A tyrosine on one of the target's helices is the most distinctive residue of this site, offering both an aromatic face for packing and a hydroxyl for hydrogen bonding. The target is a Fur family transcriptional regulator from Alicyclobacillus, possibly a single domain of it, and the binder is a helical miniprotein of 72 residues.

Target sequence: MDELLQRLRSEGFRMTQERLALLQQFRDIGRIVTPAEMHQIAQERGVSVGLTTVYRLFEALTKVGATVPFLVDGTIYYTFCDADHHHHVICMRCHRLTEVRGCPTYDGLPANWEVQGHRVDWFGVCPECQTDMQQAH

Starting binder: MSKKKTAEEILKKLDGLDKNEKDEIIDIVEYFDEKKDIMGPLARKDFKEALKDLAFYNNYPEVRELLEEVFQ

Predicted structure:
Amino acid sequence: MDELLQRLRSEGFRMTQERLALLQQFRDIGRIVTPAEMHQIAQERGVSVGLTTVYRLFEALTKVGATVPFLVDGTIYYTFCDADHHHHVICMRCHRLTEVRGCPTYDGLPANWEVQGHRVDWFGVCPECQTDMQQAH
Amino acid sequence: MSKKKTAEEILKKLDGLDKNEKDEIIDIVEYFDEKKDIMGPLARKDFKEALKDLAFYNNYPEVRELLEEVFQ
Repeated sequence: MDELLQRLRSEGFRMTQERLALLQQFRDIGRIVTPAEMHQIAQERGVSVGLTTVYRLFEALTKVGATVPFLVDGTIYYTFCDADHHHHVICMRCHRLTEVRGCPTYDGLPANWEVQGHRVDWFGVCPECQTDMQQAH
Repeated sequence: MSKKKTAEEILKKLDGLDKNEKDEIIDIVEYFDEKKDIMGPLARKDFKEALKDLAFYNNYPEVRELLEEVFQ
């Protein structure tokens, strides 16, 4: 945490108590969220920050590699990510997120490229949502 | 005149908004002015929709008009 806060300060993001509480809520939320959803959740949980504070936090986290964006049906969602090589499985119904560890290998990469990174995310329907669908007649 | 100054003049006339609300509106205006040239269409759409969840956006037509003009 201290290293992340130092990196955020170097990107110009001033840490107040409210902004730290916002970051901690985002870290612990366990699902993908839009900035508007995160703002609403923060307000509901008594963290008084403005909408632009959430946008600026997500921008700063993106710059330091602590969040990844997801494009779902034309809307941009975010999740906290504090380690390299995390991959995610996301439920398209409830937006639950599960981390998947391990790096896949690919045989189809062009020859002679120096590969410097990759990102893999899977999208589907979680078991709980599948059960709900099966019980609907 | 800067967009911040224009917003301050409009907000001066709105006694129903407290200082924190006025400060937040100014922050929104400044954010758009800073990001207008680099914000892509999806980000613009998402931010426009997010504004509709704000009480002062819904309750004060003058604020809504200000933000829509700045955002264009």

The tyrosine is Y55, which lies among the target's helical L51, T52, R56 and E59. The site also takes in P35 and A36 on another helix, and L71 and I76 on strands. Each round makes substitutions in the current lead, at first the starting binder. All structures and binding outcomes are predictions, untested by experiment.

## Round 1

Under E24H, K35Q and A50L, predicted affinity falls sharply. The variant cannot be placed reliably on the target. In the starting binder, E24 hydrogen-bonds to the target's L51 backbone, K35 pairs with its E59, and A50 rests against L51. Removing both charges while enlarging the alanine may disturb too much at once.

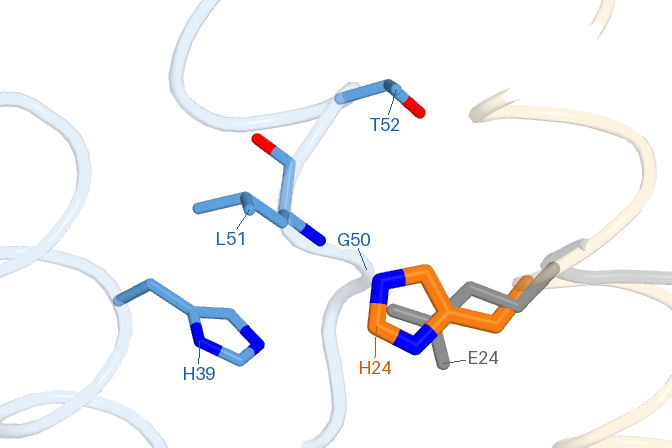
Binder substitution E24H near target H39, G50, L51 and T52, with the old side chain gray, the new one orange and target residues blue. In every panel, a dashed line is a polar contact in that particular model; the description keeps to bonds found in a majority of the models.

## Round 2

Y31F, E34P and L42F seem, in the model, to hurt binding badly. The binder shifts: F31 retains only the target's R56, P34 gives up the salt bridge to it, and F42 meets I76 but not L71. Binder D27 now pairs with R56, while K35 loses the target's E59. Proline may distort helix 2, although its effect is not isolated.

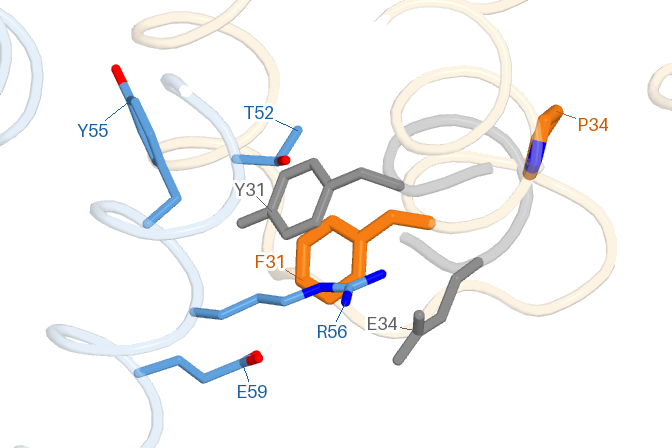
Y31F and E34P, with target T52, Y55, R56 and E59.

## Round 3

The computed effect of D46N and A50D on binding is favorable, and this variant becomes the current lead. On helix 3, N46 keeps the hydrogen bond to the target's I76 backbone, adds one to the G74 backbone and packs against I76. An amide can donate as well as accept, which plausibly suits exposed backbone. D50 exchanges alanine's contact with the target's L51 for packing on A36 and Y55 and a hydrogen bond to that tyrosine. Either substitution, or both, could supply the gain.

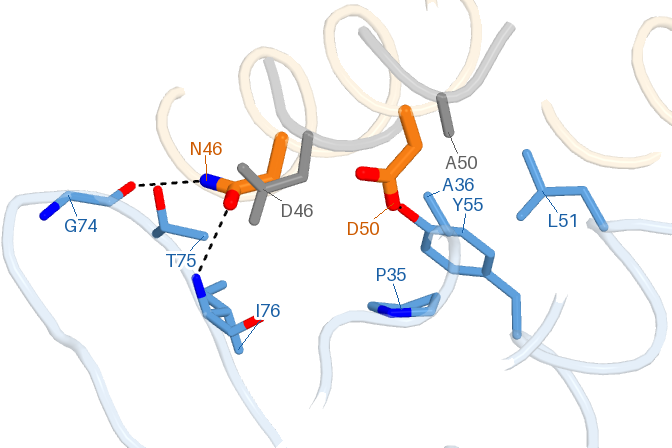
D46N and A50D, with target A36, L51, Y55, G74 and I76.

## Round 4

In silico, the D27L, D50E and D53S variant is on par with the current lead, which is retained. The longer E50 still hydrogen-bonds to the target's Y55 and also reaches T34, P35 and the A36 backbone. L27 and S53 remain peripheral, and binder L42 loses the target's I76. Either acid appears acceptable at position 50.

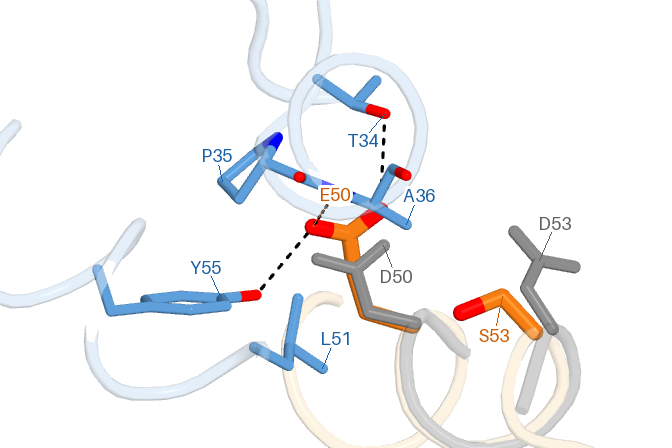
D50E and D53S, with target T34, P35, A36 and Y55.

## Round 5

With N20Q and D50V, modelled affinity drops steeply. Position 20 makes no lasting contact in either form. V50 packs against the target's A36 and L51 but cannot hydrogen-bond to Y55, and binder L42 and N46 both lose interactions with its I76. The missing acid is the likelier cause.

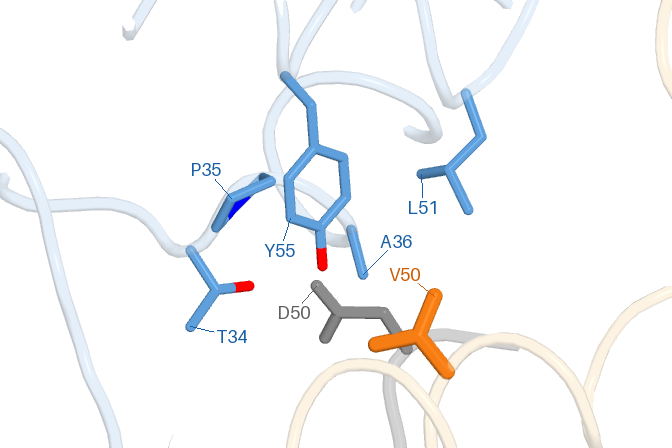
D50V, with target A36, L51 and Y55.

## Round 6

E24D, N46L and F47H appear very damaging to predicted binding. No dependable complex emerges. Leucine lacks the amide that bonds to the target's G74 and I76, histidine puts a more polar ring where F47 met its Y55, and aspartate shortens the reach toward its L51. Their contributions cannot be separated.

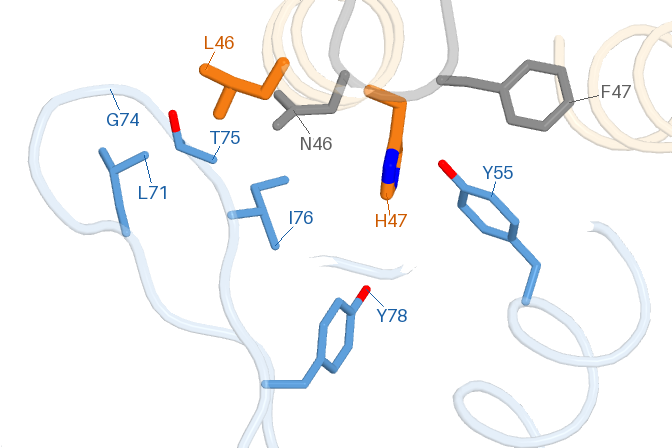
N46L and F47H, with target Y55, L71, G74 and I76.

## Round 7

D50A and E68Q have an unfavorable effect on computed binding. A50 only grazes the target's A36, L51 and Y55, and the hydrogen bond to Y55 disappears. Since position 68, on helix 5, has no stable contact, the result suggests that D50 contributed to the gain in round 3.

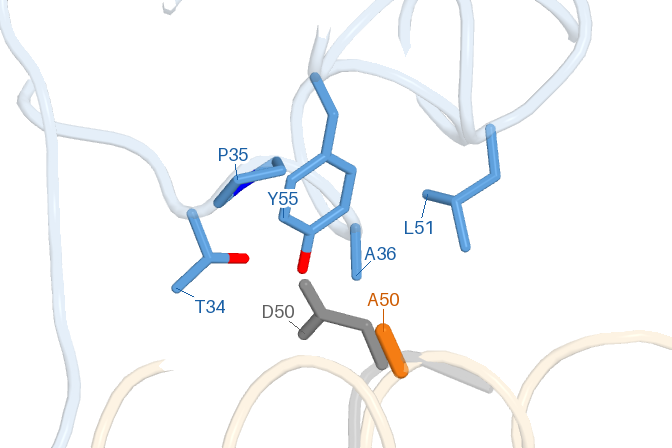
D50A, with target A36, L51 and Y55.

## Round 8

The E24F, D27S and E34V variant falls far below the current lead in predicted affinity. Its placement is uncertain. Helix 2 loses the acids that engaged the target's L51 backbone and R56, and neither hydrophobic replacement can make such polar interactions. Binder D27 had only brushed the target's T52.

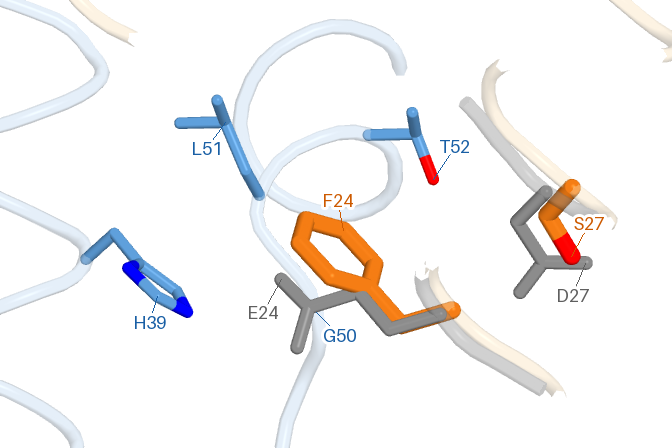
E24F and D27S, laid onto the earlier design's pose, with target G50, L51 and T52.

## Round 9

Under Y31W, N46A and D50V, expected affinity goes down markedly. The model finds no convincing arrangement. Tryptophan may be too large for the place Y31 occupies against the target's T52, Y55, R56 and E59, but the simultaneous removal of helix 3's hydrogen-bonding groups could suffice.

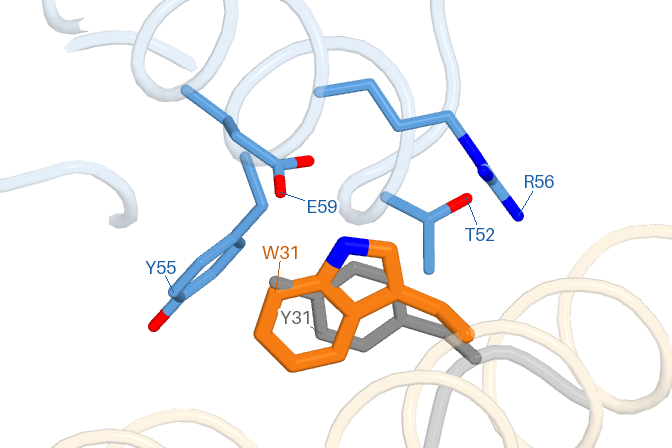
Y31W, with target T52, Y55, R56 and E59.

## Round 10

E24A, F47Y and D50S seem to weaken modelled binding severely. No reliable structure shows why. Alanine removes the acid near the target's G50, tyrosine adds a hydroxyl to the ring beside its Y55, and serine may be too short to replace aspartate's bond to Y55.

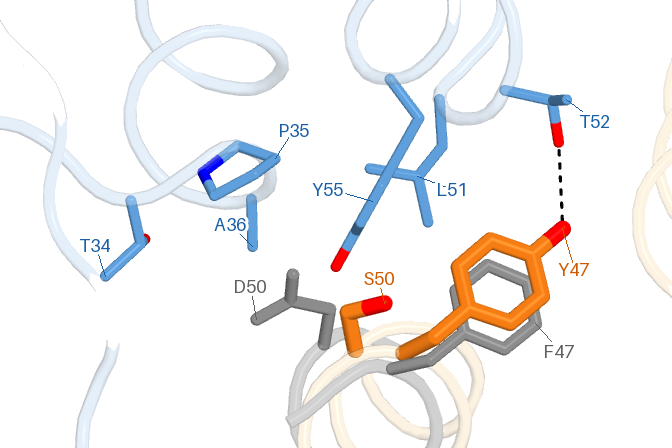
D50S and F47Y, with target A36, T52 and Y55.

## Round 11

The predicted effect of E24M, I28N and D50A is strongly unfavorable. The binding mode is unresolved. D50A already accompanied a decline in round 7. Here the binder also loses E24's carboxylate and the hydrophobic I28 that lay against the target's T52, which may explain the deeper fall.

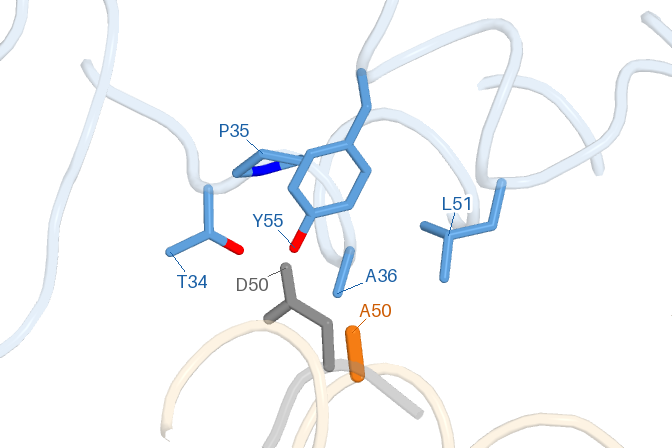
D50A, with target P35, A36, L51 and Y55.

## Round 12

In silico, affinity declines greatly with E24L and D27N. Again the binder has no well-defined position. Because position 27 tolerated leucine in round 4, suspicion falls on position 24, where a hydrophobic group replaces an acid beside the target's G50 and L51 backbone.

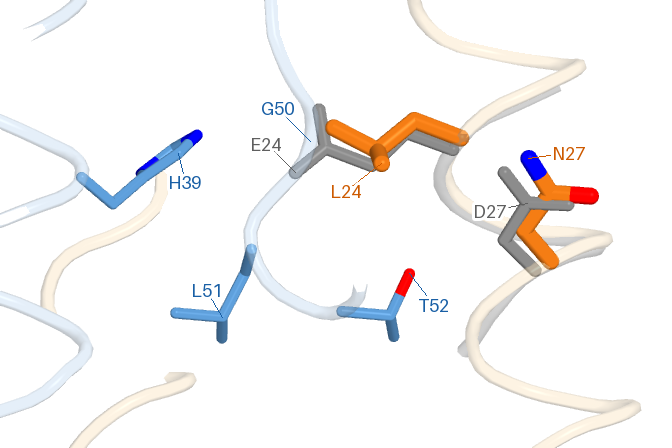
E24L and D27N, laid onto the earlier design's pose, with target G50, L51 and T52.

## Round 13

With E24D, Y31N and E34D, computed affinity goes down sharply. No trustworthy complex is obtained. Both acids keep their charge but shorten, possibly putting the target's R56 beyond the reach of binder position 34. Asparagine also cannot cover the surface that Y31 spanned from the target's T52 to E59.

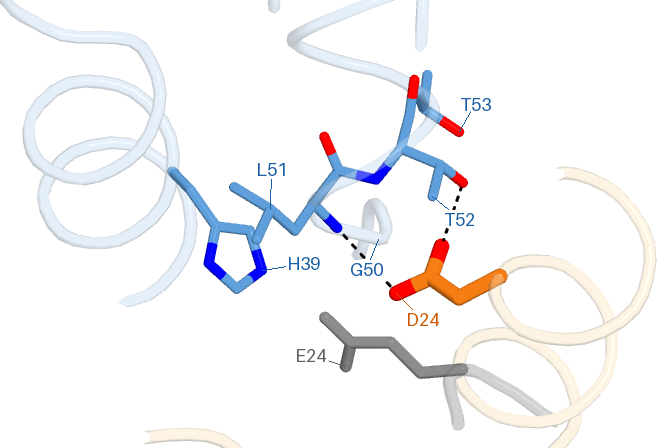
E24D, with target H39, G50, L51 and T52.

## Round 14

Y31M and D50L seem to hurt predicted binding considerably. The variant finds no clear placement. Flexible methionine replaces the flat ring against the target's helix, and leucine cannot hydrogen-bond to its Y55. Both helices thus lose a feature that may hold them in register.

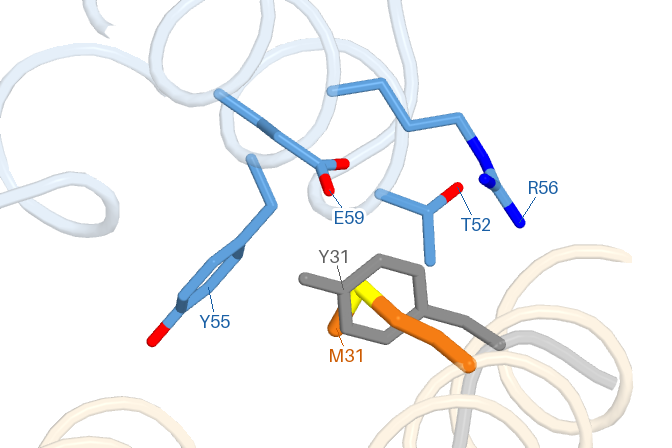
Y31M, with target T52, Y55, R56 and E59.

## Round 15

The modelled effect of I10L, E24D and D53T is favorable, and all are carried into a new current lead. T53 packs against the target's A36, which D53 only skimmed, plausibly because threonine's methyl group suits alanine. D24 loses the hydrogen bond to the target's L51 and scarcely reaches G50, so that bond is dispensable here and E24D alone is unlikely to explain rounds 6 and 13. L10, on helix 1, makes no persistent contact. Credit cannot be assigned to any single substitution.

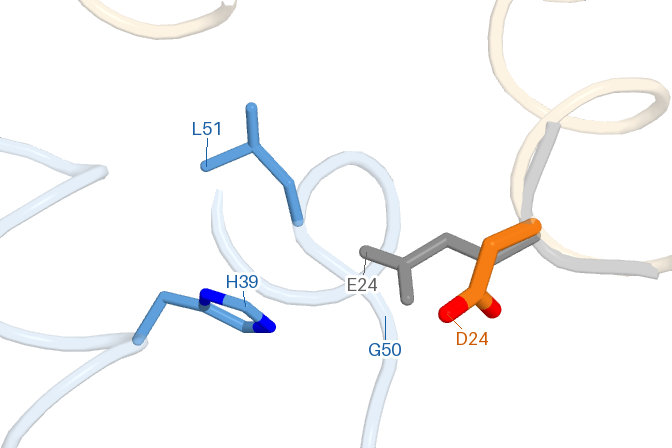
E24D, with target H39, G50 and L51.

## Round 16

The D24Y, Y31R and D50N variant is computed to bind far more weakly than the current lead. Its orientation is undetermined. Arginine would bring positive charge close to the target's R56, while the other substitutions remove the acids near its G50 and Y55.

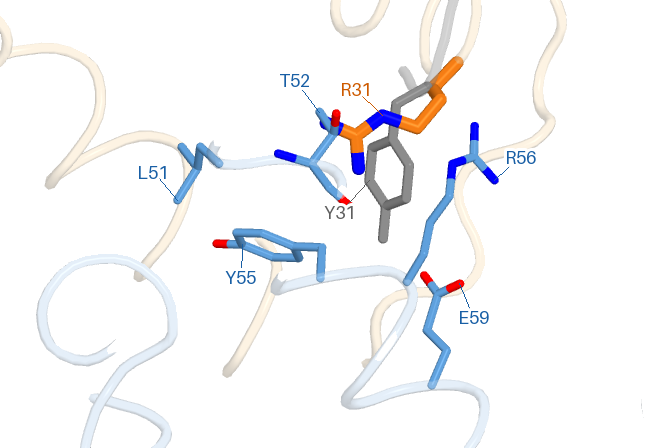
Y31R, laid onto the earlier design's pose, with target T52, Y55, R56 and E59.

## Round 17

Under Y31F and K35R, predicted affinity holds steady, and the current lead is unchanged. F31 loses the hydrogen bond to the target's E59 but preserves the packing on T52, Y55, R56 and E59. R35 keeps the salt bridge and adds packing on E59, remaining near the like-charged R56. The ring therefore seems more important than its hydroxyl, and the decline in round 2 probably involved E34P or L42F.

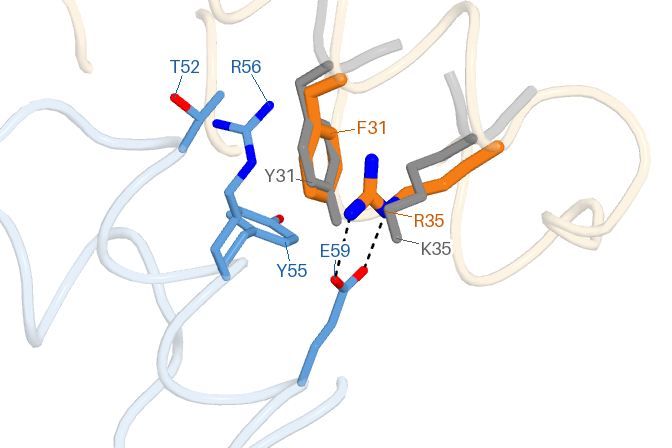
Y31F and K35R, with target T52, Y55, R56 and E59.

## Round 18

E34W and N46Y appear to impair modelled binding substantially. W34 forfeits the salt bridge and hardly meets the target's R56 and E59. Y46 bonds to the target's G74 backbone and packs on T75 and I76, but loses the I76 hydrogen bond. Binder L42 also leaves the target's L71, G74 and I76, perhaps displaced by the larger ring.

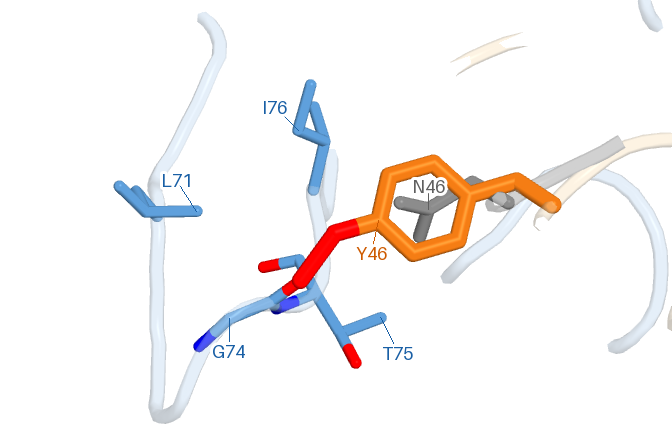
N46Y, with target L71, G74, T75 and I76.

## What the target asks of a binder

The best design is that of round 15, carrying I10L, E24D, D46N, A50D and D53T. Its interface is modelled with confidence, and its predicted binding is far better than that of the starting binder.

Final binder: MSKKKTAEELLKKLDGLDKNEKDDIIDIVEYFDEKKDIMGPLARKNFKEDLKTLAFYNNYPEVRELLEEVFQ

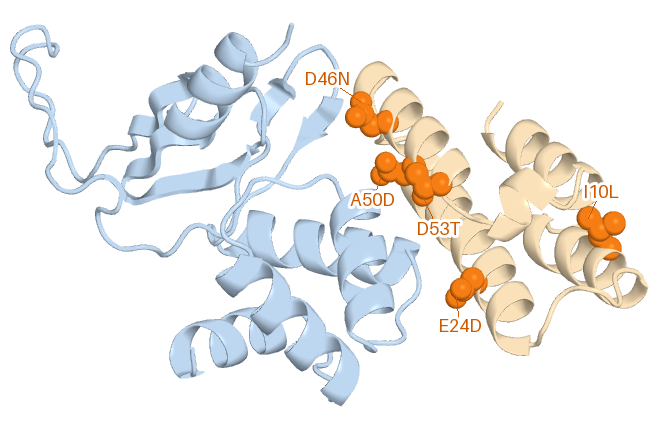
The final complex, with the target pale blue, the binder pale orange and side chains that differ from the start as orange spheres.

On binder helix 2, the predictions favor tyrosine or phenylalanine at position 31, lying across the target's T52, Y55, R56 and E59. Around it, I28 packs on the target's T52, glutamate at 34 pairs with R56, and lysine or arginine at 35 pairs with E59. Position 24 is best kept acidic, although the final contacts do not explain why.

On helix 3, they favor asparagine at 46 for the target's G74 and I76 backbone, and aspartate or glutamate at 50 to hydrogen-bond with its Y55. Nonpolar packing completes the interface: binder L42 against the target's L71, G74 and I76, F47 against Y55, T53 against A36, and the loop residue L54 against L51.

The predictions argue against hydrophobic replacements at binder positions 24, 34, 46 and 50, proline within helix 2, and non-aromatic residues or tryptophan at 31. Because substitutions were always tested in combination, these preferences remain inferences.